# Tuning an antibody against CopC

A lone aspartate sits on a loop amid a patch of lysines on the copper resistance protein CopC from *Saccharobesus litoralis*. That patch is the site for our antibody Fv. Every structure and outcome here comes from a predictive model, with nothing measured in the lab.

Target: MKKLLTLLFTLTITFSALGHAKLEAITPSNNAMLMHSPKELALSFNHAVKAVKVVLKKKKGQVVNFSFKPSKHAQKQFKWALPKLSPAMYEVEWTILGSDGHKIKGSSEFMVH

Starting design: VH: QVQLLESGAELARPGASVKLSCKASGYTFTNGLMQWVRQRPGQGLEWIGAINPSTGETRYSQKFKGKATLTADTSSSTASMQLSSLASEDSAVYYCARNDYGLLYWGQGTSVTVSS VL: DIQMTQSPSSLSASLGGKVTITCKANQDNDFLLAWYQHKPGKGPRLLIYYGSKLASGISSRFSGSGSGRDYSFSISNLEPEDAATYYCLQNEYFLLTFGGGTKLEIK

This is the structural model for those sequences.
Amino acid sequence: MKKLLTLLFTLTITFSALGHAKLEAITPSNNAMLMHSPKELALSFNHAVKAVKVVLKKKKGQVVNFSFKPSKHAQKQFKWALPKLSPAMYEVEWTILGSDGHKIKGSSEFMVH
Amino acid sequence: QVQLLESGAELARPGASVKLSCKASGYTFTNGLMQWVRQRPGQGLEWIGAINPSTGETRYSQKFKGKATLTADTSSSTASMQLSSLASEDSAVYYCARNDYGLLYWGQGTSVTVSS
Amino acid sequence: DIQMTQSPSSLSASLGGKVTITCKANQDNDFLLAWYQHKPGKGPRLLIYYGSKLASGISSRFSGSGSGRDYSFSISNLEPEDAATYYCLQNEYFLLTFGGGTKLEIK
């Protein structure tokens, strides 16, 4: 029996001015406590955006390579396959750009046990 | 293909006003900002201001407040800049540029000459 | 106040050579830095965006690198058509900030 006990906090991790792009969902969710290495990193937005930079790192600053490339087209949903992650606390940081040039930066954390 | 067609060269006297136009095609006009930039002879590029065609919101460089007025007409896909109280230092090439997610695509430029 | 220092202001180089131009910002721009080529009588042309990404249709002889406040732009295997003025640009919402430009002459 899979015993994945995840405390899911639906915490809005980004903020923007009214009418601008907003993060709607992130996988793994902020403050997730995972019993297994997640297979993907995903971001979902209410408007089409371009991902300029997305970084995954261990909390103490070691970067995890997952073959991020800045998006060629504006889109609402982004998914990246992840390598196997060792047990640790991880931080995702992103820089997103809306069509009006508005920049959105945010971060999220999760733990792999 | 994104294309920005700027209006023709202008010759004006000091104190006059001119209105420059920038007709857009090859993209959704309301998607992104329209930027205006000038280059005086022998000088670098100067930012004038920008307009969001979808909302009408404008921002201006402090230097160009009161000098430049930006408008956008979505029915004709045309952005315009009025330059008022022209002086000799306003003689320059004026560019419109589409700002598309931080990438600029430029028009060919409009020459404005202010002669006494 | 955002400021961009572009260096050098001019340079001269031989065909087949390589040149490097730098831009230094007084604030972190989070990879929203681009490089443009400007020739007389034409609008500037986008070469590099988001610090390092090659624009569509642009030769791989052009490259960009850097992060934070310090960015570099290079042209390898110089051709006569590379004679132009080059500008770095920082984009912050509505605001554009240009470097002072670098005039490249080909001997």

H: and L: mark the antibody's heavy and light chains, each numbered sequentially. Residues without a prefix, such as that aspartate, D100, belong to the target. Each mutant is made from the best design so far and compared with it.

## 1. What do L to W at position L:32 and Y to N at position L:93 do?

Result: Computed binding goes down sharply. L:L32, in CDR-L1, rests against V52, L97 and K103, while L:Y93, in CDR-L3, covers D100, G101 and H102. The mutant has no reliable placement. Crowding by tryptophan or loss of the tyrosine ring could be responsible.

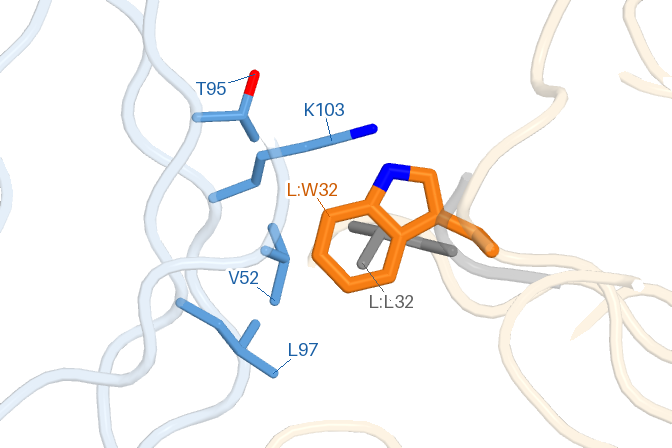
L to W at position L:32 near V52, L97 and K103, with the old side chain gray, the new one orange and the target blue. The close-ups each come from a single predicted structure, whose polar contacts are dashed; the text goes by what most predictions agree on, which may be fewer bonds.

## 2. What about Y to T at position H:101?

Result: This mutant is far less likely to bind, by the model. H:Y101, in CDR-H3, hydrogen-bonds to the A48 backbone and lies against V49, K50, A74, L97, G98 and S99. Threonine is probably too small to span that surface, and no dependable pose emerges.

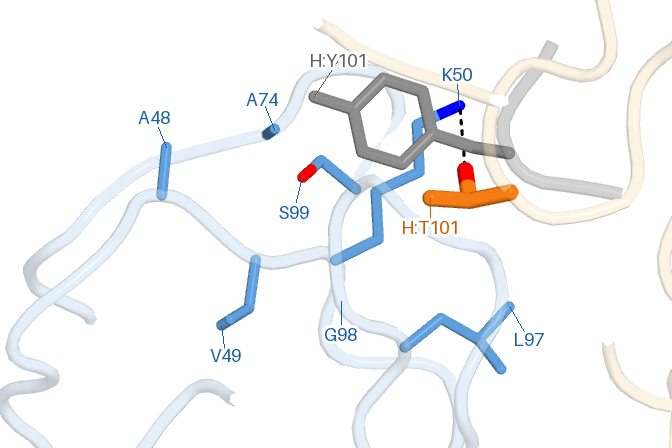
Y to T at position H:101, with K50, L97 and S99.

## 3. How does L to K at position H:33 fare?

Result: Computed binding goes down. This CDR-H1 leucine packs against D100, whereas lysine hydrogen-bonds to its backbone without forming a salt bridge. The new bond apparently does not repay the lost packing.

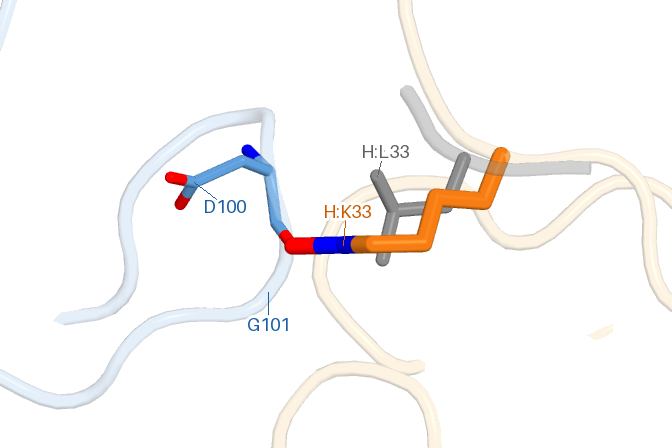
L to K at position H:33, beside D100 and G101.

## 4. What happens with Y to T at position L:93?

Result: The mutation is predicted to destabilize the complex greatly. The model cannot place the antibody with confidence, which suggests that the stretch from D100 to H102 needs a broader side chain over it.

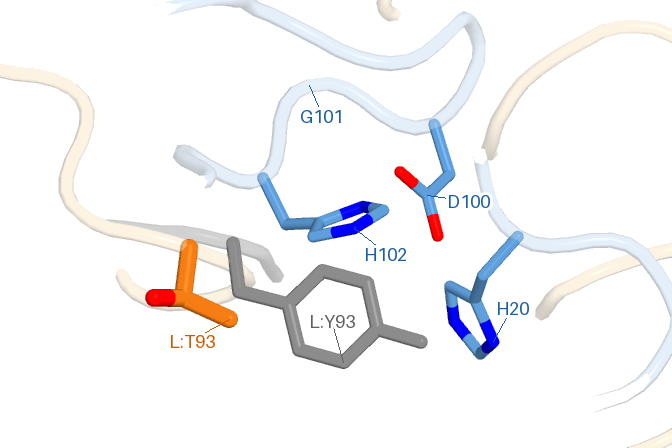
Y to T at position L:93, with D100, G101 and H102.

## 5. And Y to T at position H:101 with Y to F at position L:93?

Result: Computed binding drops steeply, and the pose is uncertain. Phenylalanine keeps a ring at L:93, but the H:101 threonine already caused a large drop alone, so we learn little about the phenylalanine.

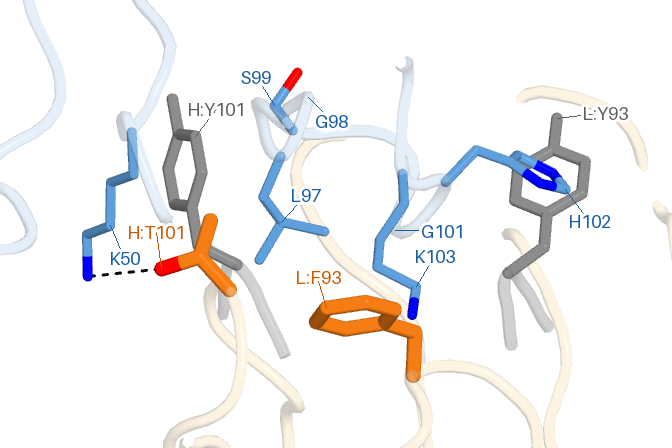
Y to T at position H:101 and Y to F at position L:93, with K50, L97, G101 and H102.

## 6. What does G to E at position H:32 do?

Result: By the model, binding becomes much less likely. This CDR-H1 glycine only grazes S99, and glutamate yields no convincing pose. There may be no room for a side chain, or the loop may need glycine's flexibility.

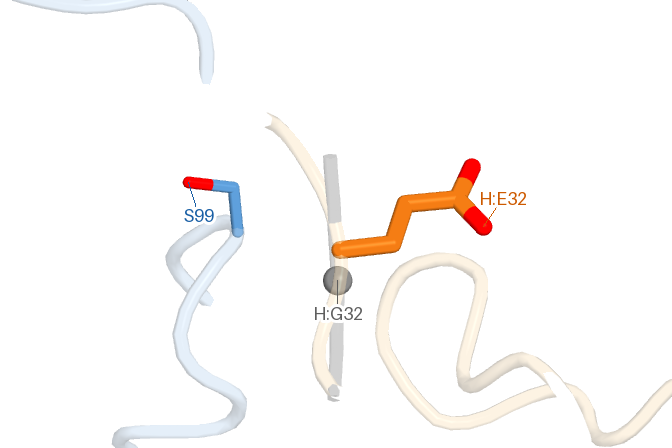
G to E at position H:32, near S99.

## 7. How about Y to R at position H:101?

Result: A strong destabilization is predicted, with no trustworthy pose. Arginine is long, but it lacks tyrosine's aromatic ring and would bring positive charge close to K50.

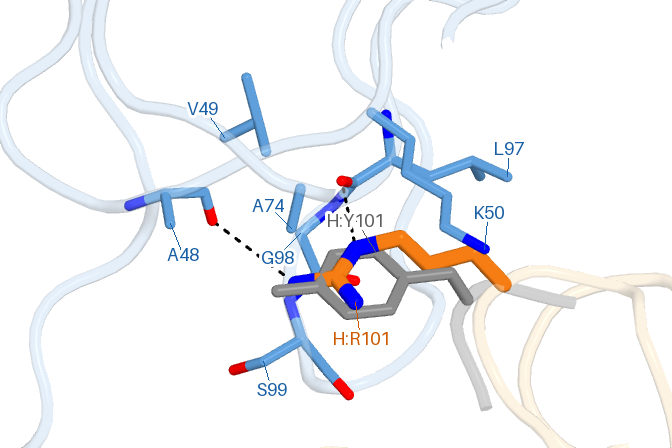
Y to R at position H:101, with V49, K50 and L97.

## 8. What follows from Y to D at position H:101 and N to Q at position L:29?

Result: Computed binding falls a long way, and the placement is unreliable. Aspartate could complement K50 in charge, but it gives up the ring. L:N29, in CDR-L1, only brushes K103, making H:101 the likelier cause, though the two are not separated.

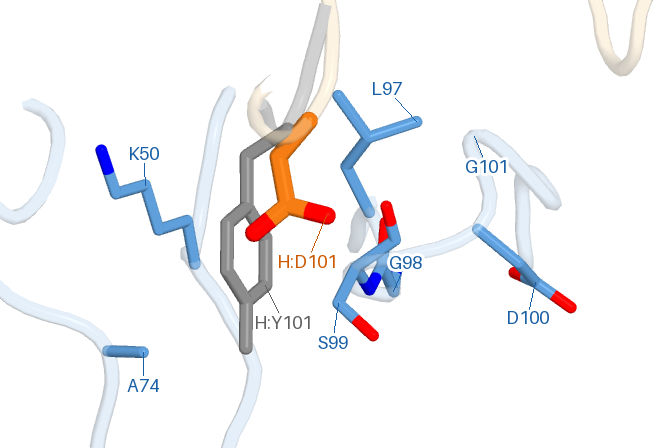
Y to D at position H:101, overlaid on the earlier design's pose, with K50 and L97.

## 9. What do F to L at position L:31 and Y to F at position L:93 do?

Result: Computed binding goes up, and this becomes the best design so far. Leucine in CDR-L1 packs against K53, as phenylalanine did. L:F93 stays on G101 and H102 but lets go of D100, so the tyrosine hydroxyl seems dispensable. The contacts don't explain the gain, and neither mutation can take the credit alone. Both carry forward.

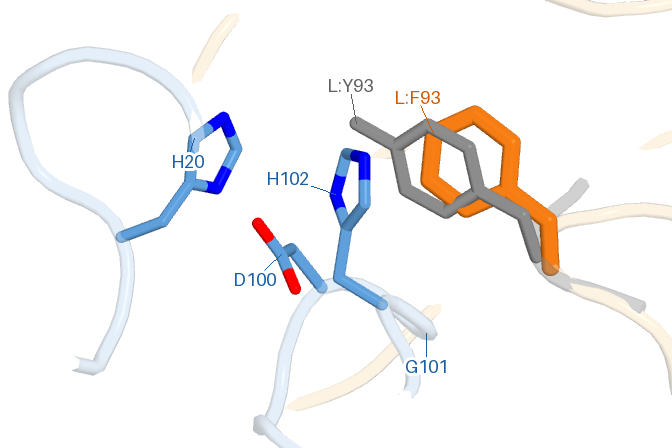
Y to F at position L:93, with D100, G101 and H102.

## 10. What about G to P at position H:102 and E to L at position L:92?

Result: The pair is predicted to destabilize the complex severely, leaving no credible pose. Leucine cannot make the salt bridge from L:E92, in CDR-L3, to K103. Proline replaces a glycine that skims L97 and may distort CDR-H3 right beside H:Y101.

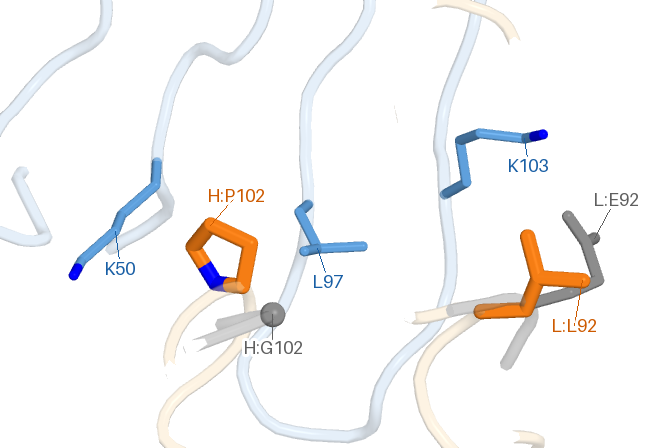
G to P at position H:102 and E to L at position L:92, overlaid on the earlier design's pose, with K50, L97 and K103.

## 11. How does L to R at position H:33 fare?

Result: The model makes this mutant far less likely to bind. Arginine keeps the packing on D100 and adds a salt bridge and a hydrogen bond to its backbone. Elsewhere, L:Y50 gains L97 and L:F93 loses G101. These contacts don't account for the drop. Since lysine also lost, burying a positive charge here may be costly.

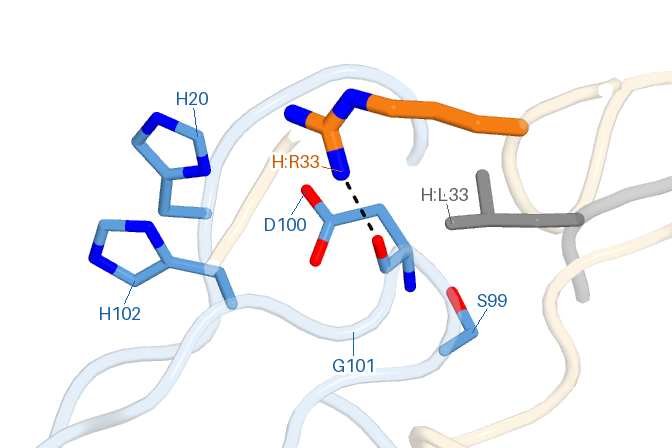
L to R at position H:33, with D100, G101 and H102.

## 12. What happens with D to N at position H:100 and F to V at position L:93?

Result: Computed binding goes far down, with no settled pose. H:D100, in CDR-H3, has only marginal contact with K50, though its charge may matter. Valine removes the ring from G101 and H102, echoing the threonine result, but either mutation could contribute.

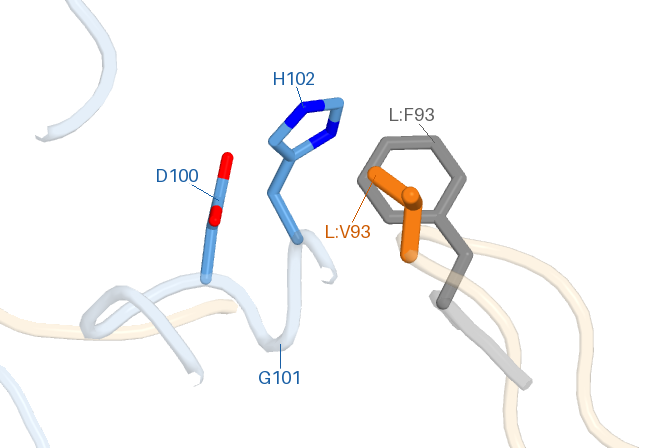
F to V at position L:93, with D100, G101 and H102.

## 13. And G to Y at position H:32 with Y to S at position H:101?

Result: A major destabilization is predicted, and the model finds no firm placement. Tyrosine adds bulk near S99, while serine strips away the ring lying against K50 and L97. Both positions have already resisted single mutations.

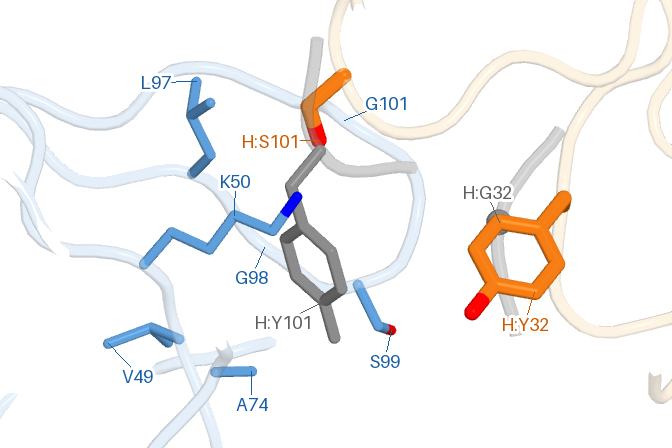
G to Y at position H:32 and Y to S at position H:101, with K50, L97 and S99.

## 14. What does E to Y at position L:92 do?

Result: Binding is much less likely, by the model. The salt bridge to K103 gives way to a glancing touch, and new packing of L:F93 on D100 does not compensate. This single mutation suggests that the charge pair matters more than bulk.

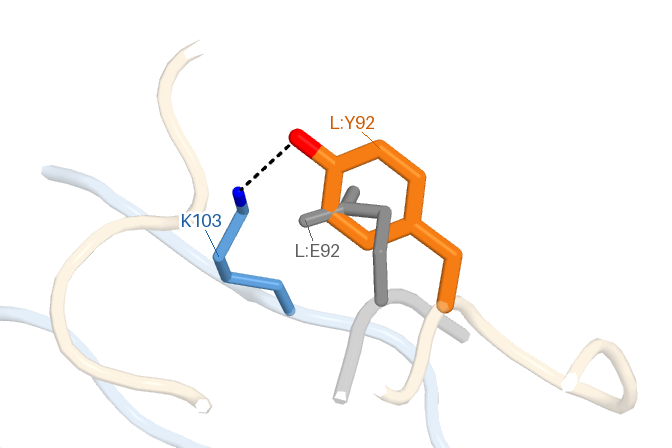
E to Y at position L:92, beside K103.

## 15. How about K to E at position L:53?

Result: The mutation is predicted to stabilize the complex, and it joins the best design so far. The CDR-L2 lysine only grazed K69 and P70. Glutamate forms a salt bridge with K69 and packs against P70, plausibly turning repulsion between like charges into attraction.

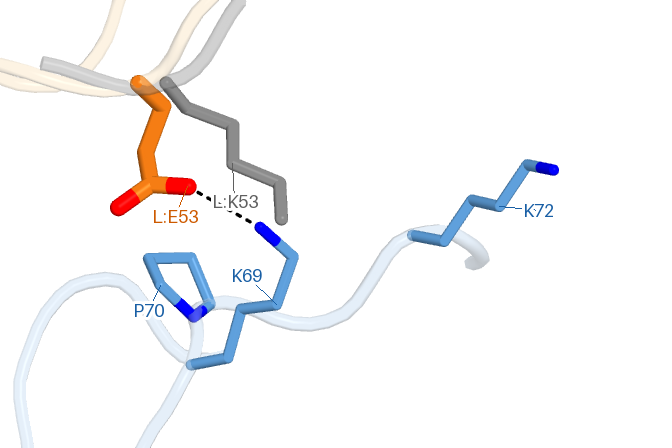
K to E at position L:53, with K69, P70 and K72.

## 16. What follows from N to R at position H:52 and Y to K at position H:101?

Result: Computed binding declines heavily. In CDR-H2, arginine turns a faint contact with D100 into packing and a salt bridge. L:L32 and L:F93 gain K103 and D100, respectively, but H:L33 loses D100. H:K101 keeps K50, L97 and S99 while giving up V49, A74 and G98. The missing ring may outweigh the new bridge, although the arginine is not tested alone.

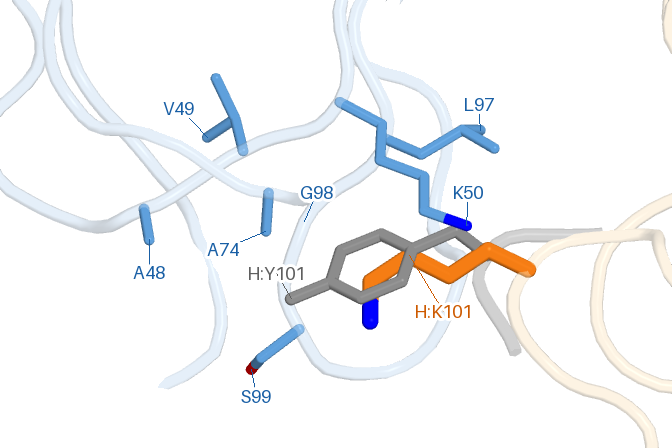
Y to K at position H:101, with V49, K50, A74 and L97.

## 17. What about Y to T at both position H:101 and position L:50?

Result: This mutant is predicted to destabilize the complex substantially. H:T101 hydrogen-bonds to K50 but no longer reaches V49, A74 or G98. In CDR-L2, L:T50 keeps P70 and loses V52. Although L:L32 gains K103, L:D30 stops packing on K103 and K105, and L:L31 leaves K53. Shrinking both rings appears to loosen the wider interface.

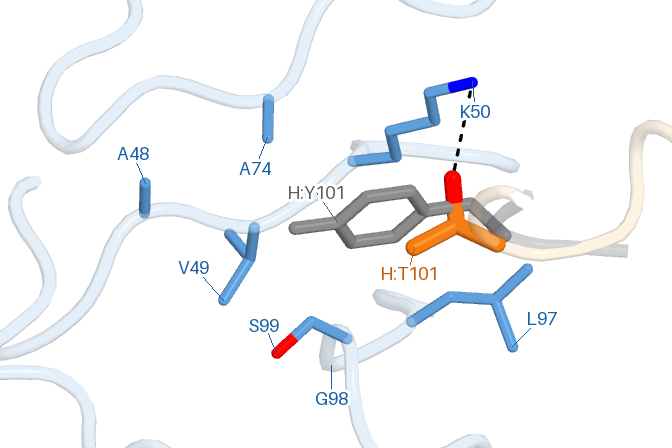
Y to T at position H:101, with V49, K50, A74 and G98.

## 18. What does D to N at position L:30 do?

Result: Computed binding goes down by a wide margin. This CDR-L1 aspartate packs against K103 and K105 and forms salt bridges with both. Asparagine keeps only a hydrogen bond to K105, while L:F93 picks up D100. The two side chains are nearly the same shape, so the charge is probably what counts.

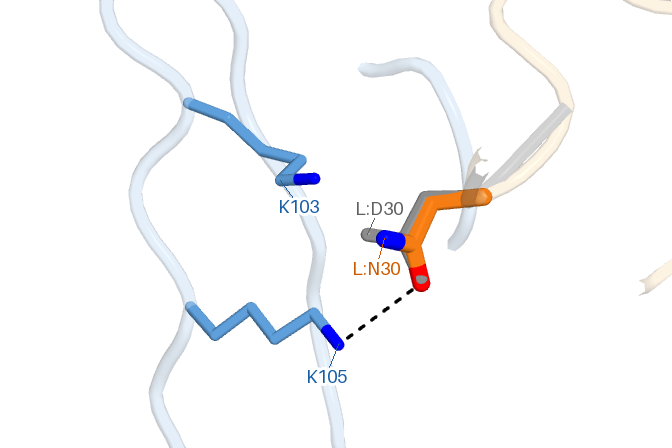
D to N at position L:30, with K103 and K105 and the old binder overlaid on the new pose.

## What does this target want?

The best design overall is mutant 15, carrying F to L at position L:31, K to E at position L:53 and Y to F at position L:93. Its interface is confidently modelled, and its computed binding is far above that of the start.

Final design: VH: QVQLLESGAELARPGASVKLSCKASGYTFTNGLMQWVRQRPGQGLEWIGAINPSTGETRYSQKFKGKATLTADTSSSTASMQLSSLASEDSAVYYCARNDYGLLYWGQGTSVTVSS VL: DIQMTQSPSSLSASLGGKVTITCKANQDNDLLLAWYQHKPGKGPRLLIYYGSELASGISSRFSGSGSGRDYSFSISNLEPEDAATYYCLQNEFFLLTFGGGTKLEIK

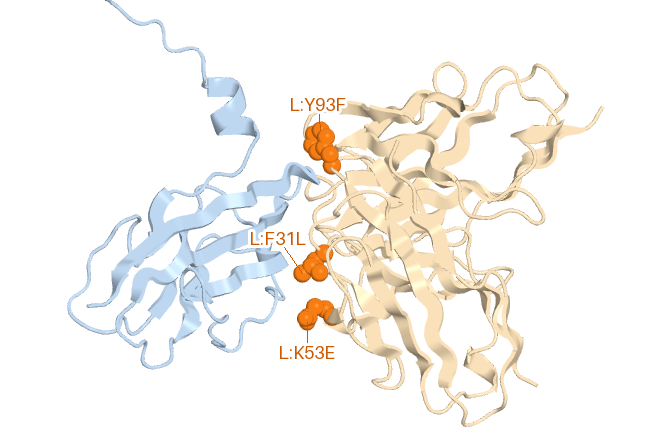
The final complex, with the target pale blue, the binder pale orange and the side chains that differ from the start as orange spheres.

The predictions favor acidic side chains facing the target's lysines: L:D30 at K103 and K105, L:E92 at K103, and L:E53 at K69. They also favor aromatic rings, with H:Y101 across the surface around K50 and L97, and L:F93 over G101 and H102. Leucines at H:33, L:31 and L:32, together with L:Y50, supply the remaining packing, though the light-chain residues among these were changed only in combination.

The model argues against shrinking those rings, neutralizing the acids or replacing the glycine at H:32 with something large. It also discourages chasing the lone aspartate: every mutant that put a new positive charge against D100 had lower computed binding, even when a salt bridge formed.